The target was a DUF961 domain-containing protein from Eubacteriales.

Target sequence: MALKKLNQFNYFDAEGFFSKLKLITVGSTVWKEYGSNVVKGTKLEVVIASDKHRYNSNEGEVVNNMYEKLTVKLPKEMDVPMNVEVKLINPEASIYGEYRNQLSIVAEDVQVVSK

Starting nanobody, numbered sequentially along the chain: EVQLVESGGGLVQAGDSLRLSCTASGRTKDVYIYAWFRQAPGKEREFVSVIRVDNGSTDYADSVRGRFSISADSAKNTVYLQMNSLKPEDTAVYYCAVGLSPYRRMSERENQYDHWGQGTQVTVSS

Predicted structure:
């Protein structure tokens, strides 16, 4: 007898992951329930403009997630300014996809980083 | 944490006016939106009015537009709802709600608001 689906219980350290990233807003759309017109909130598109993580890597490999785009789902309707740096408030995320290289992200809120 | 206390409800005659107040306390510097909702007996809670305190923008449900007026006094952390030409169908418990983000859209949806008061009863008799 073997336990099934244990990978679904792996915790993704969203706070740690985002803490070393600079995120810039590049787009926003309405988040709707799949297959319906029911509004759930906002999908905020961000680009990783700076990535200060040190990733485990193979020999000779340079790993960095700069310029990757992320979709952040916000459970409220928001008018977030574009082309600004934001911090995610109470982010939660999970890895998915066949190659486990996609991230499903929900945050309670965003704050624009003041200069 | 923000706490909200509504006041000013009561029993009035059709055609009368009432002014409701809602005073916020606690971490009030983060309040950008005040809204009023109401719930009549046997009905779902419905949107009445909203004000954005950083720019003064307002909106109203069609059923109250032209009769009700929302305003805010930021120095007192207080929002008001002036209700004129009251009708029996305005009878409800009136709730104050707040949104805590500068980017939160003004909306008729209840889930846009982070904290709610306990409500104040308004009864309009014929």

All structures and outcomes described here were computed predictions, with no experimental test behind them.

## Variant 1: Arg105Tyr

Arg105, in the nanobody's CDR3, formed salt bridges with target Glu77 and Asp79 and a backbone hydrogen bond with Glu77. Replacing it with tyrosine was predicted to impair binding severely. No reliable pose emerged, probably because a neutral ring could not replace a cation between two acids.

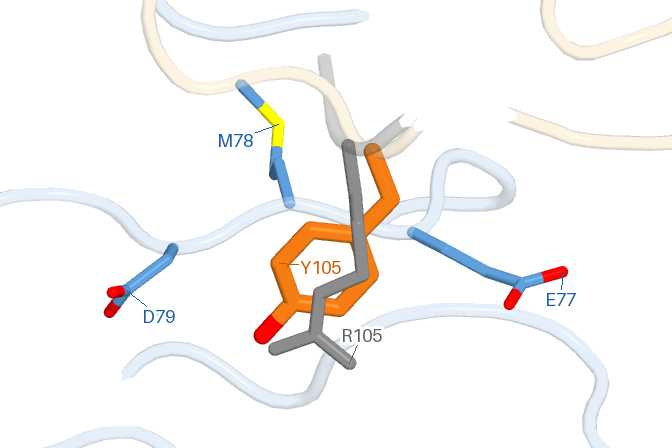
Arg105Tyr beside target Glu77, Met78 and Asp79, with the old side chain gray, the new one orange and target residues blue. The close-ups each come from a single predicted structure, whose polar contacts are dashed; only those that persist from model to model count as bonds in the text.

## Variant 2: Arg105Glu

This edit reversed the charge of the same salt-bridging arginine. Predicted affinity decreased sharply, and the placement of the nanobody became uncertain. Repulsion from target Glu77 and Asp79 was the likely cause.

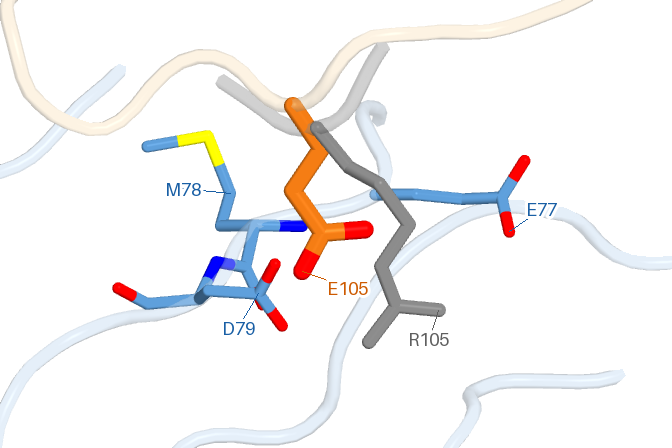
Arg105Glu overlaid on the earlier pose, near target Glu77, Met78 and Asp79.

## Variant 3: Ser107Tyr

Ser107 of CDR3 hydrogen-bonded to target Glu77. Tyrosine here was predicted to destabilize the complex greatly. No dependable pose remained; the ring may have been too large to put its hydroxyl where serine's had been.

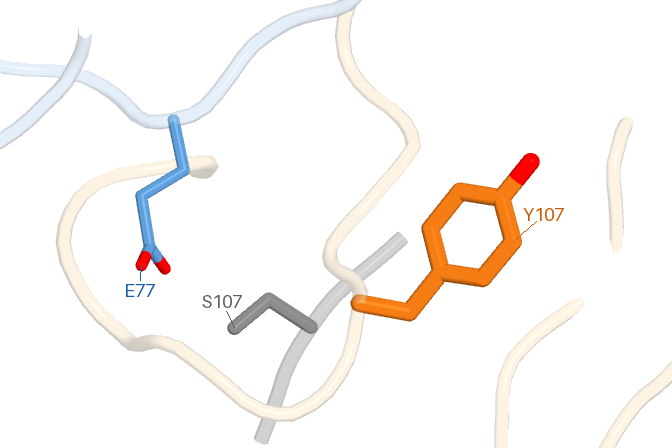
Ser107Tyr with target Glu77.

## Variant 4: Asp114Trp

Asp114, late in CDR3, only grazed target Lys76. The change to tryptophan was expected to reduce affinity drastically, leaving no well-defined complex. So faint a contact did not explain the loss, although the aspartate may have supported the loop's shape.

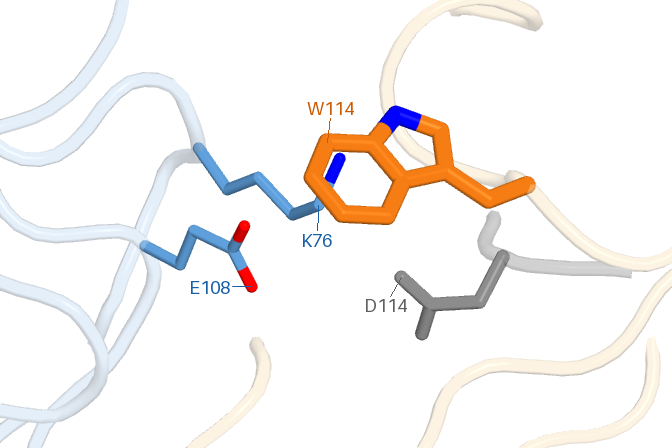
Asp114Trp overlaid on the earlier pose, near target Lys76 and Glu108.

## Variant 5: Ser107Tyr/Gln112Arg

The tyrosine edit was paired with one at CDR3 Gln112, which lay against target Lys76 and Glu77 and hydrogen-bonded to the latter's backbone. Predicted affinity fell steeply, with no credible pose. Ser107Tyr alone had done the same, so the arginine's effect remained unknown.

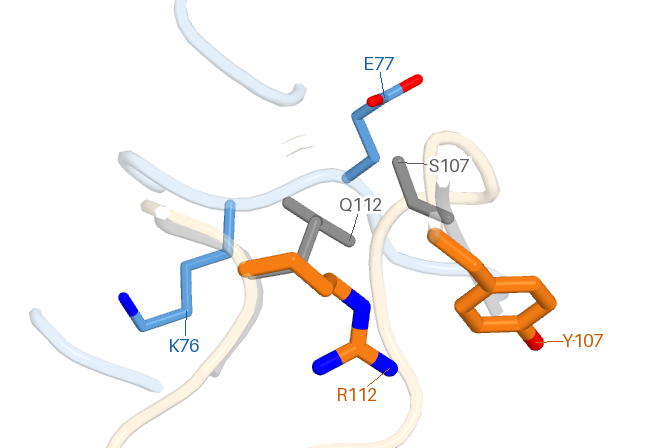
Ser107Tyr/Gln112Arg overlaid on the earlier pose, near target Lys76 and Glu77.

## Variant 6: Arg105Lys

Lysine replaced the arginine that bridged target Glu77 and Asp79. The edit was predicted to improve binding, and this variant became the incumbent. Lys105 kept the backbone hydrogen bond and the Asp79 salt bridge, lost the Glu77 salt bridge, and packed along target residues 77 to 79. Its slimmer cationic side chain apparently fitted this loop better.

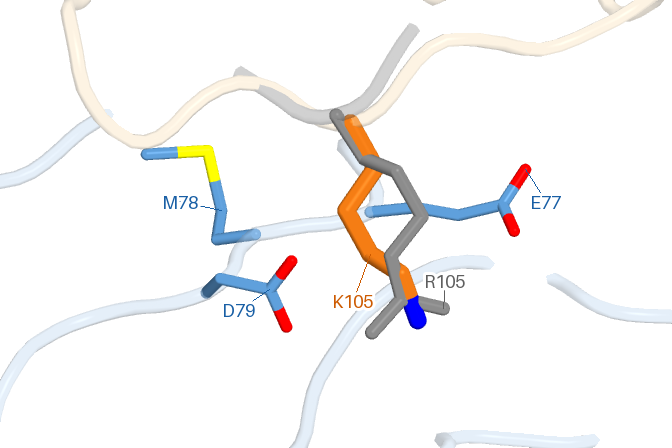
Arg105Lys with target Glu77, Met78 and Asp79.

## Variant 7: Lys105Trp

The incumbent's Lys105, paired with target Asp79, was changed to tryptophan. A large decrease in predicted affinity followed, and the pose could no longer be trusted. As with tyrosine, aromatic bulk seemed a poor substitute for charge.

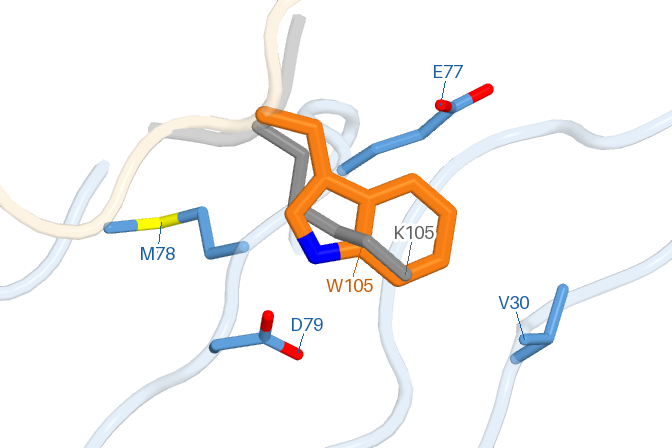
Lys105Trp with target Val30, Glu77, Met78 and Asp79.

## Variant 8: Ser107Tyr

Ser107, still hydrogen-bonded to target Glu77, was changed to tyrosine in the Lys105 background. Binding was again predicted to be severely impaired. The nanobody found no convincing position, suggesting that lysine had not relieved the constraint at 107.

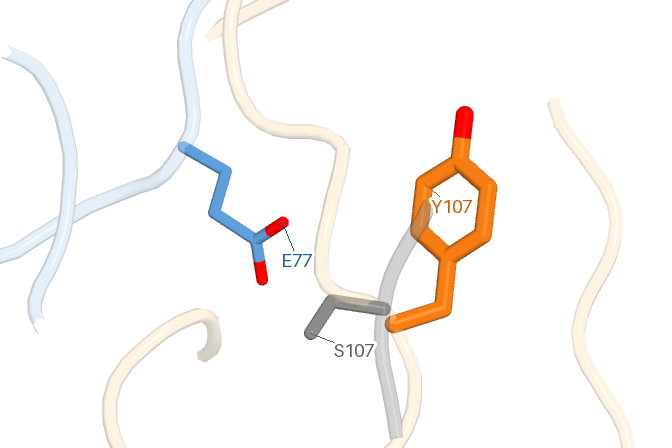
Ser107Tyr overlaid on the earlier pose, near target Glu77.

## Variant 9: Asp114Glu

This edit added one methylene to Asp114, which scarcely reached target Lys76. It was expected to reduce affinity. Glu114 did pack against Lys76, so the contacts left the decrease unexplained.

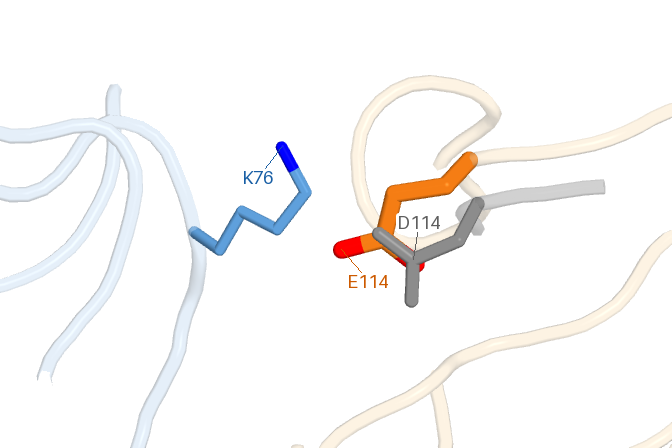
Asp114Glu with target Lys76.

## Variant 10: Ser101Tyr

Ser101 of CDR3 brushed target Met78 and Asp109. With tyrosine in its place, predicted affinity decreased. The ring rested on Asp109, and burying part of that carboxylate may have cost more than the packing returned.

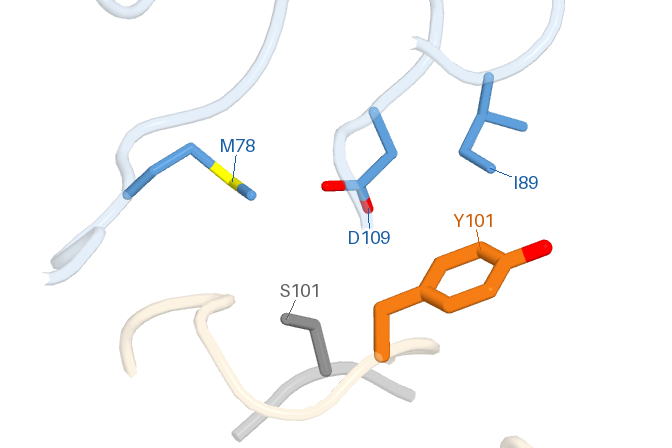
Ser101Tyr with target Met78, Ile89 and Asp109.

## Variant 11: Gln112Glu

The amide of Gln112, which lay against target Lys76 and Glu77, became a carboxylate. This was predicted to destabilize the complex strongly, and no reliable pose survived. Glutamate could not donate a side-chain hydrogen bond to the Glu77 backbone and probably repelled that residue's acid group.

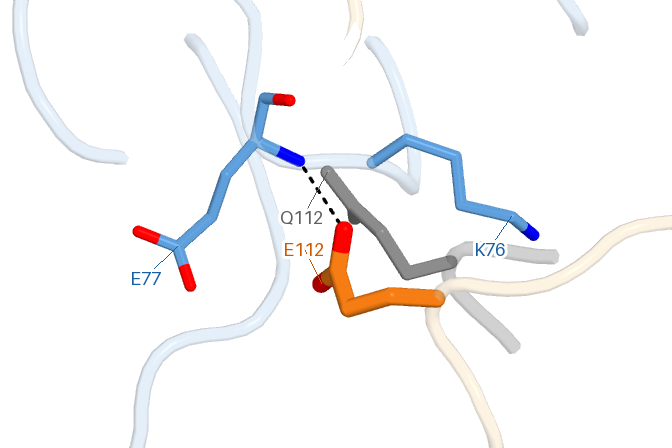
Gln112Glu with target Lys76 and Glu77.

## Variant 12: Ser107Leu/Asn111Asp

Two CDR3 residues changed: Ser107, bonded to target Glu77, and Asn111, whose backbone hydrogen-bonded to target Lys76. The pair was expected to reduce affinity greatly and gave no clear binding mode. The lost hydroxyl, the new negative charge or both could have been responsible.

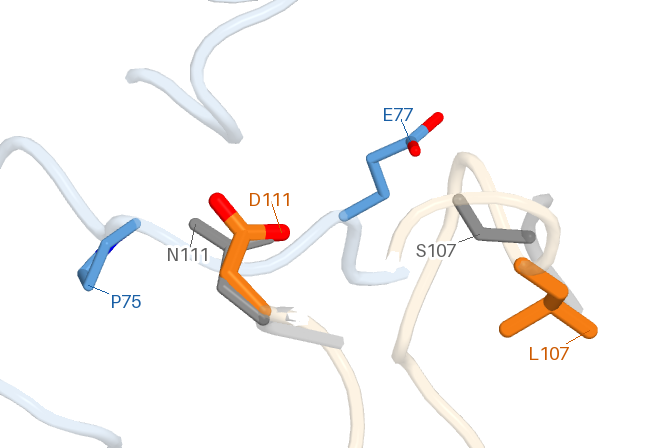
Ser107Leu/Asn111Asp overlaid on the earlier pose, near target Pro75 and Glu77.

## Variant 13: Arg104Tyr

Arg104 of CDR3 formed a salt bridge with target Asp109 while lying against target Lys76. Tyrosine produced a large increase in predicted affinity, and the variant became the incumbent. Tyr104 packed on target Lys76 and Met78, and nanobody Asp114 gained a salt bridge with Lys76. Removing a positive charge beside that lysine and laying a ring against nonpolar side-chain atoms probably outweighed the lost ion pair.

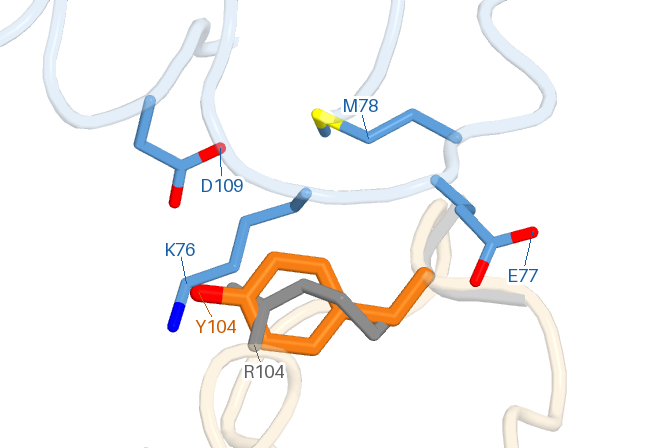
Arg104Tyr with target Lys76, Glu77, Met78 and Asp109.

## Variant 14: Lys105Gly

Glycine removed the side chain that ran along the target loop to Asp79. It was predicted to impair binding profoundly, with no trustworthy pose. Backbone hydrogen bonding alone was apparently insufficient, and added flexibility may also have hurt.

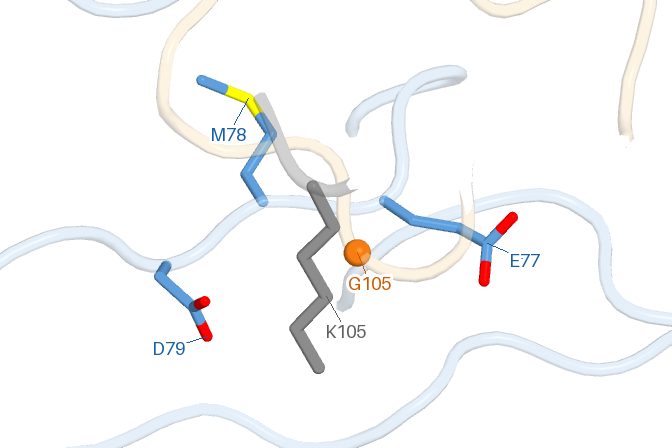
Lys105Gly overlaid on the earlier pose, near target Glu77, Met78 and Asp79.

## Variant 15: Tyr103Trp/Lys105His

Tyr103 of CDR3 made a backbone hydrogen bond with target Asp79 and packed on that residue, Val80, Pro81 and Val112; Lys105 supplied the Asp79 salt bridge. Changing both was predicted to destabilize the complex. The backbone bonds persisted, Trp103 lay on target Met78, Pro81 and Val112, and His105 offered Asp79 a hydrogen bond instead of a salt bridge. That weaker pairing was a plausible cause, but neither edit was tested alone.

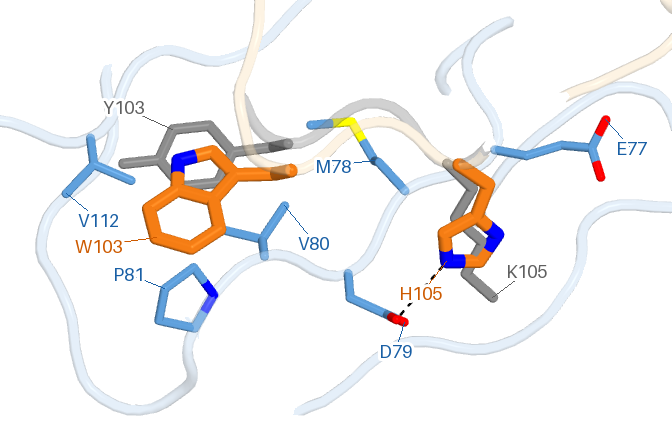
Tyr103Trp/Lys105His with target Glu77 through Pro81 and Val112.

## Variant 16: Tyr103Gly/Lys105Asn

The same two residues, which packed on target Pro81 and Val112 and paired with target Asp79, respectively, were replaced with smaller, neutral ones. Predicted affinity decreased drastically. No firm pose was found, presumably because ring and charge were lost together.

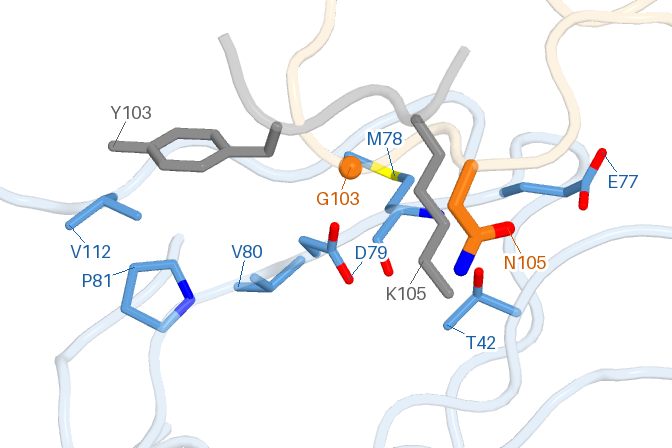
Tyr103Gly/Lys105Asn overlaid on the earlier pose, near target Thr42, Glu77 through Pro81, and Val112.

## Variant 17: Arg109Leu/Asn111Thr

Nanobody Arg109, in CDR3, packed on target Val39 and Lys40, hydrogen-bonded to their backbones and formed a salt bridge with target Glu77. Asn111 bonded through its backbone to target Lys76. The double edit was expected to enhance affinity and was carried forward. Leu109 kept only the packing on Lys40, while Thr111 retained its backbone bond, packed on target Pro75 and hydrogen-bonded to that residue's backbone. Either the new Pro75 contacts or the removal of a cation beside Lys40 could have helped.

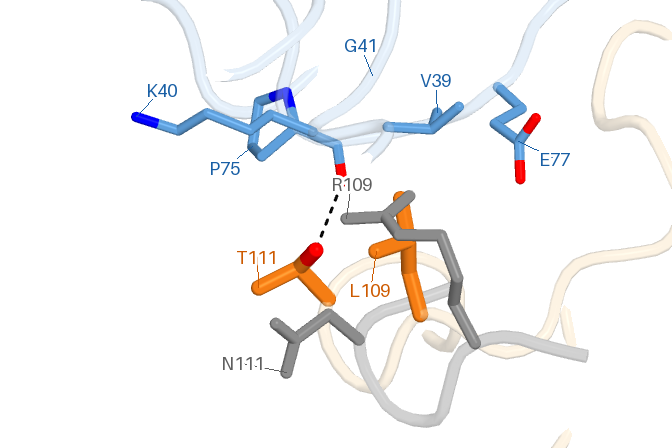
Arg109Leu/Asn111Thr with target Val39, Lys40, Gly41, Pro75 and Glu77.

## What the predictions favored

The best design overall carried Arg104Tyr/Arg105Lys/Arg109Leu/Asn111Thr. Its interface was modelled with confidence, and its predicted affinity was far above that of the starting nanobody.

Final sequence: EVQLVESGGGLVQAGDSLRLSCTASGRTKDVYIYAWFRQAPGKEREFVSVIRVDNGSTDYADSVRGRFSISADSAKNTVYLQMNSLKPEDTAVYYCAVGLSPYYKMSELETQYDHWGQGTQVTVSS

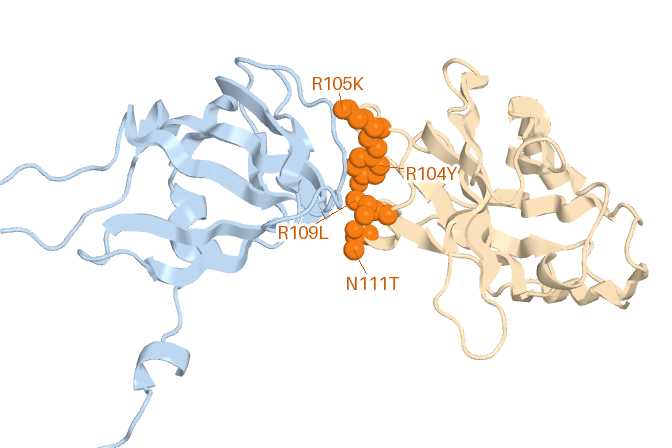
The final complex, with the target pale blue, the nanobody pale orange and the side chains changed from the start as orange spheres.

CDR3 carried the interface, mainly along the target loop from Pro75 to Pro81, with backbone hydrogen bonds from nanobody positions 103 and 105. The predictions favored tyrosine at 103, over target Pro81 and Val112, and a cation at 105, preferably lysine, facing target Asp79. At 104 they favored tyrosine, which in the final design packed on target Lys76 and Met78 and hydrogen-bonded to target Asp109. Ser107 and Gln112 supplied neutral hydrogen bonds to target Glu77, the short Asp114 paired with target Lys76, and Leu109 and Thr111 were favored as a pair.

The predictions disfavored acids at nanobody positions 105 and 112, loss of the positive charge at 105, larger side chains at 101, 107 and 114, and arginine at 104 beside the target's lysine.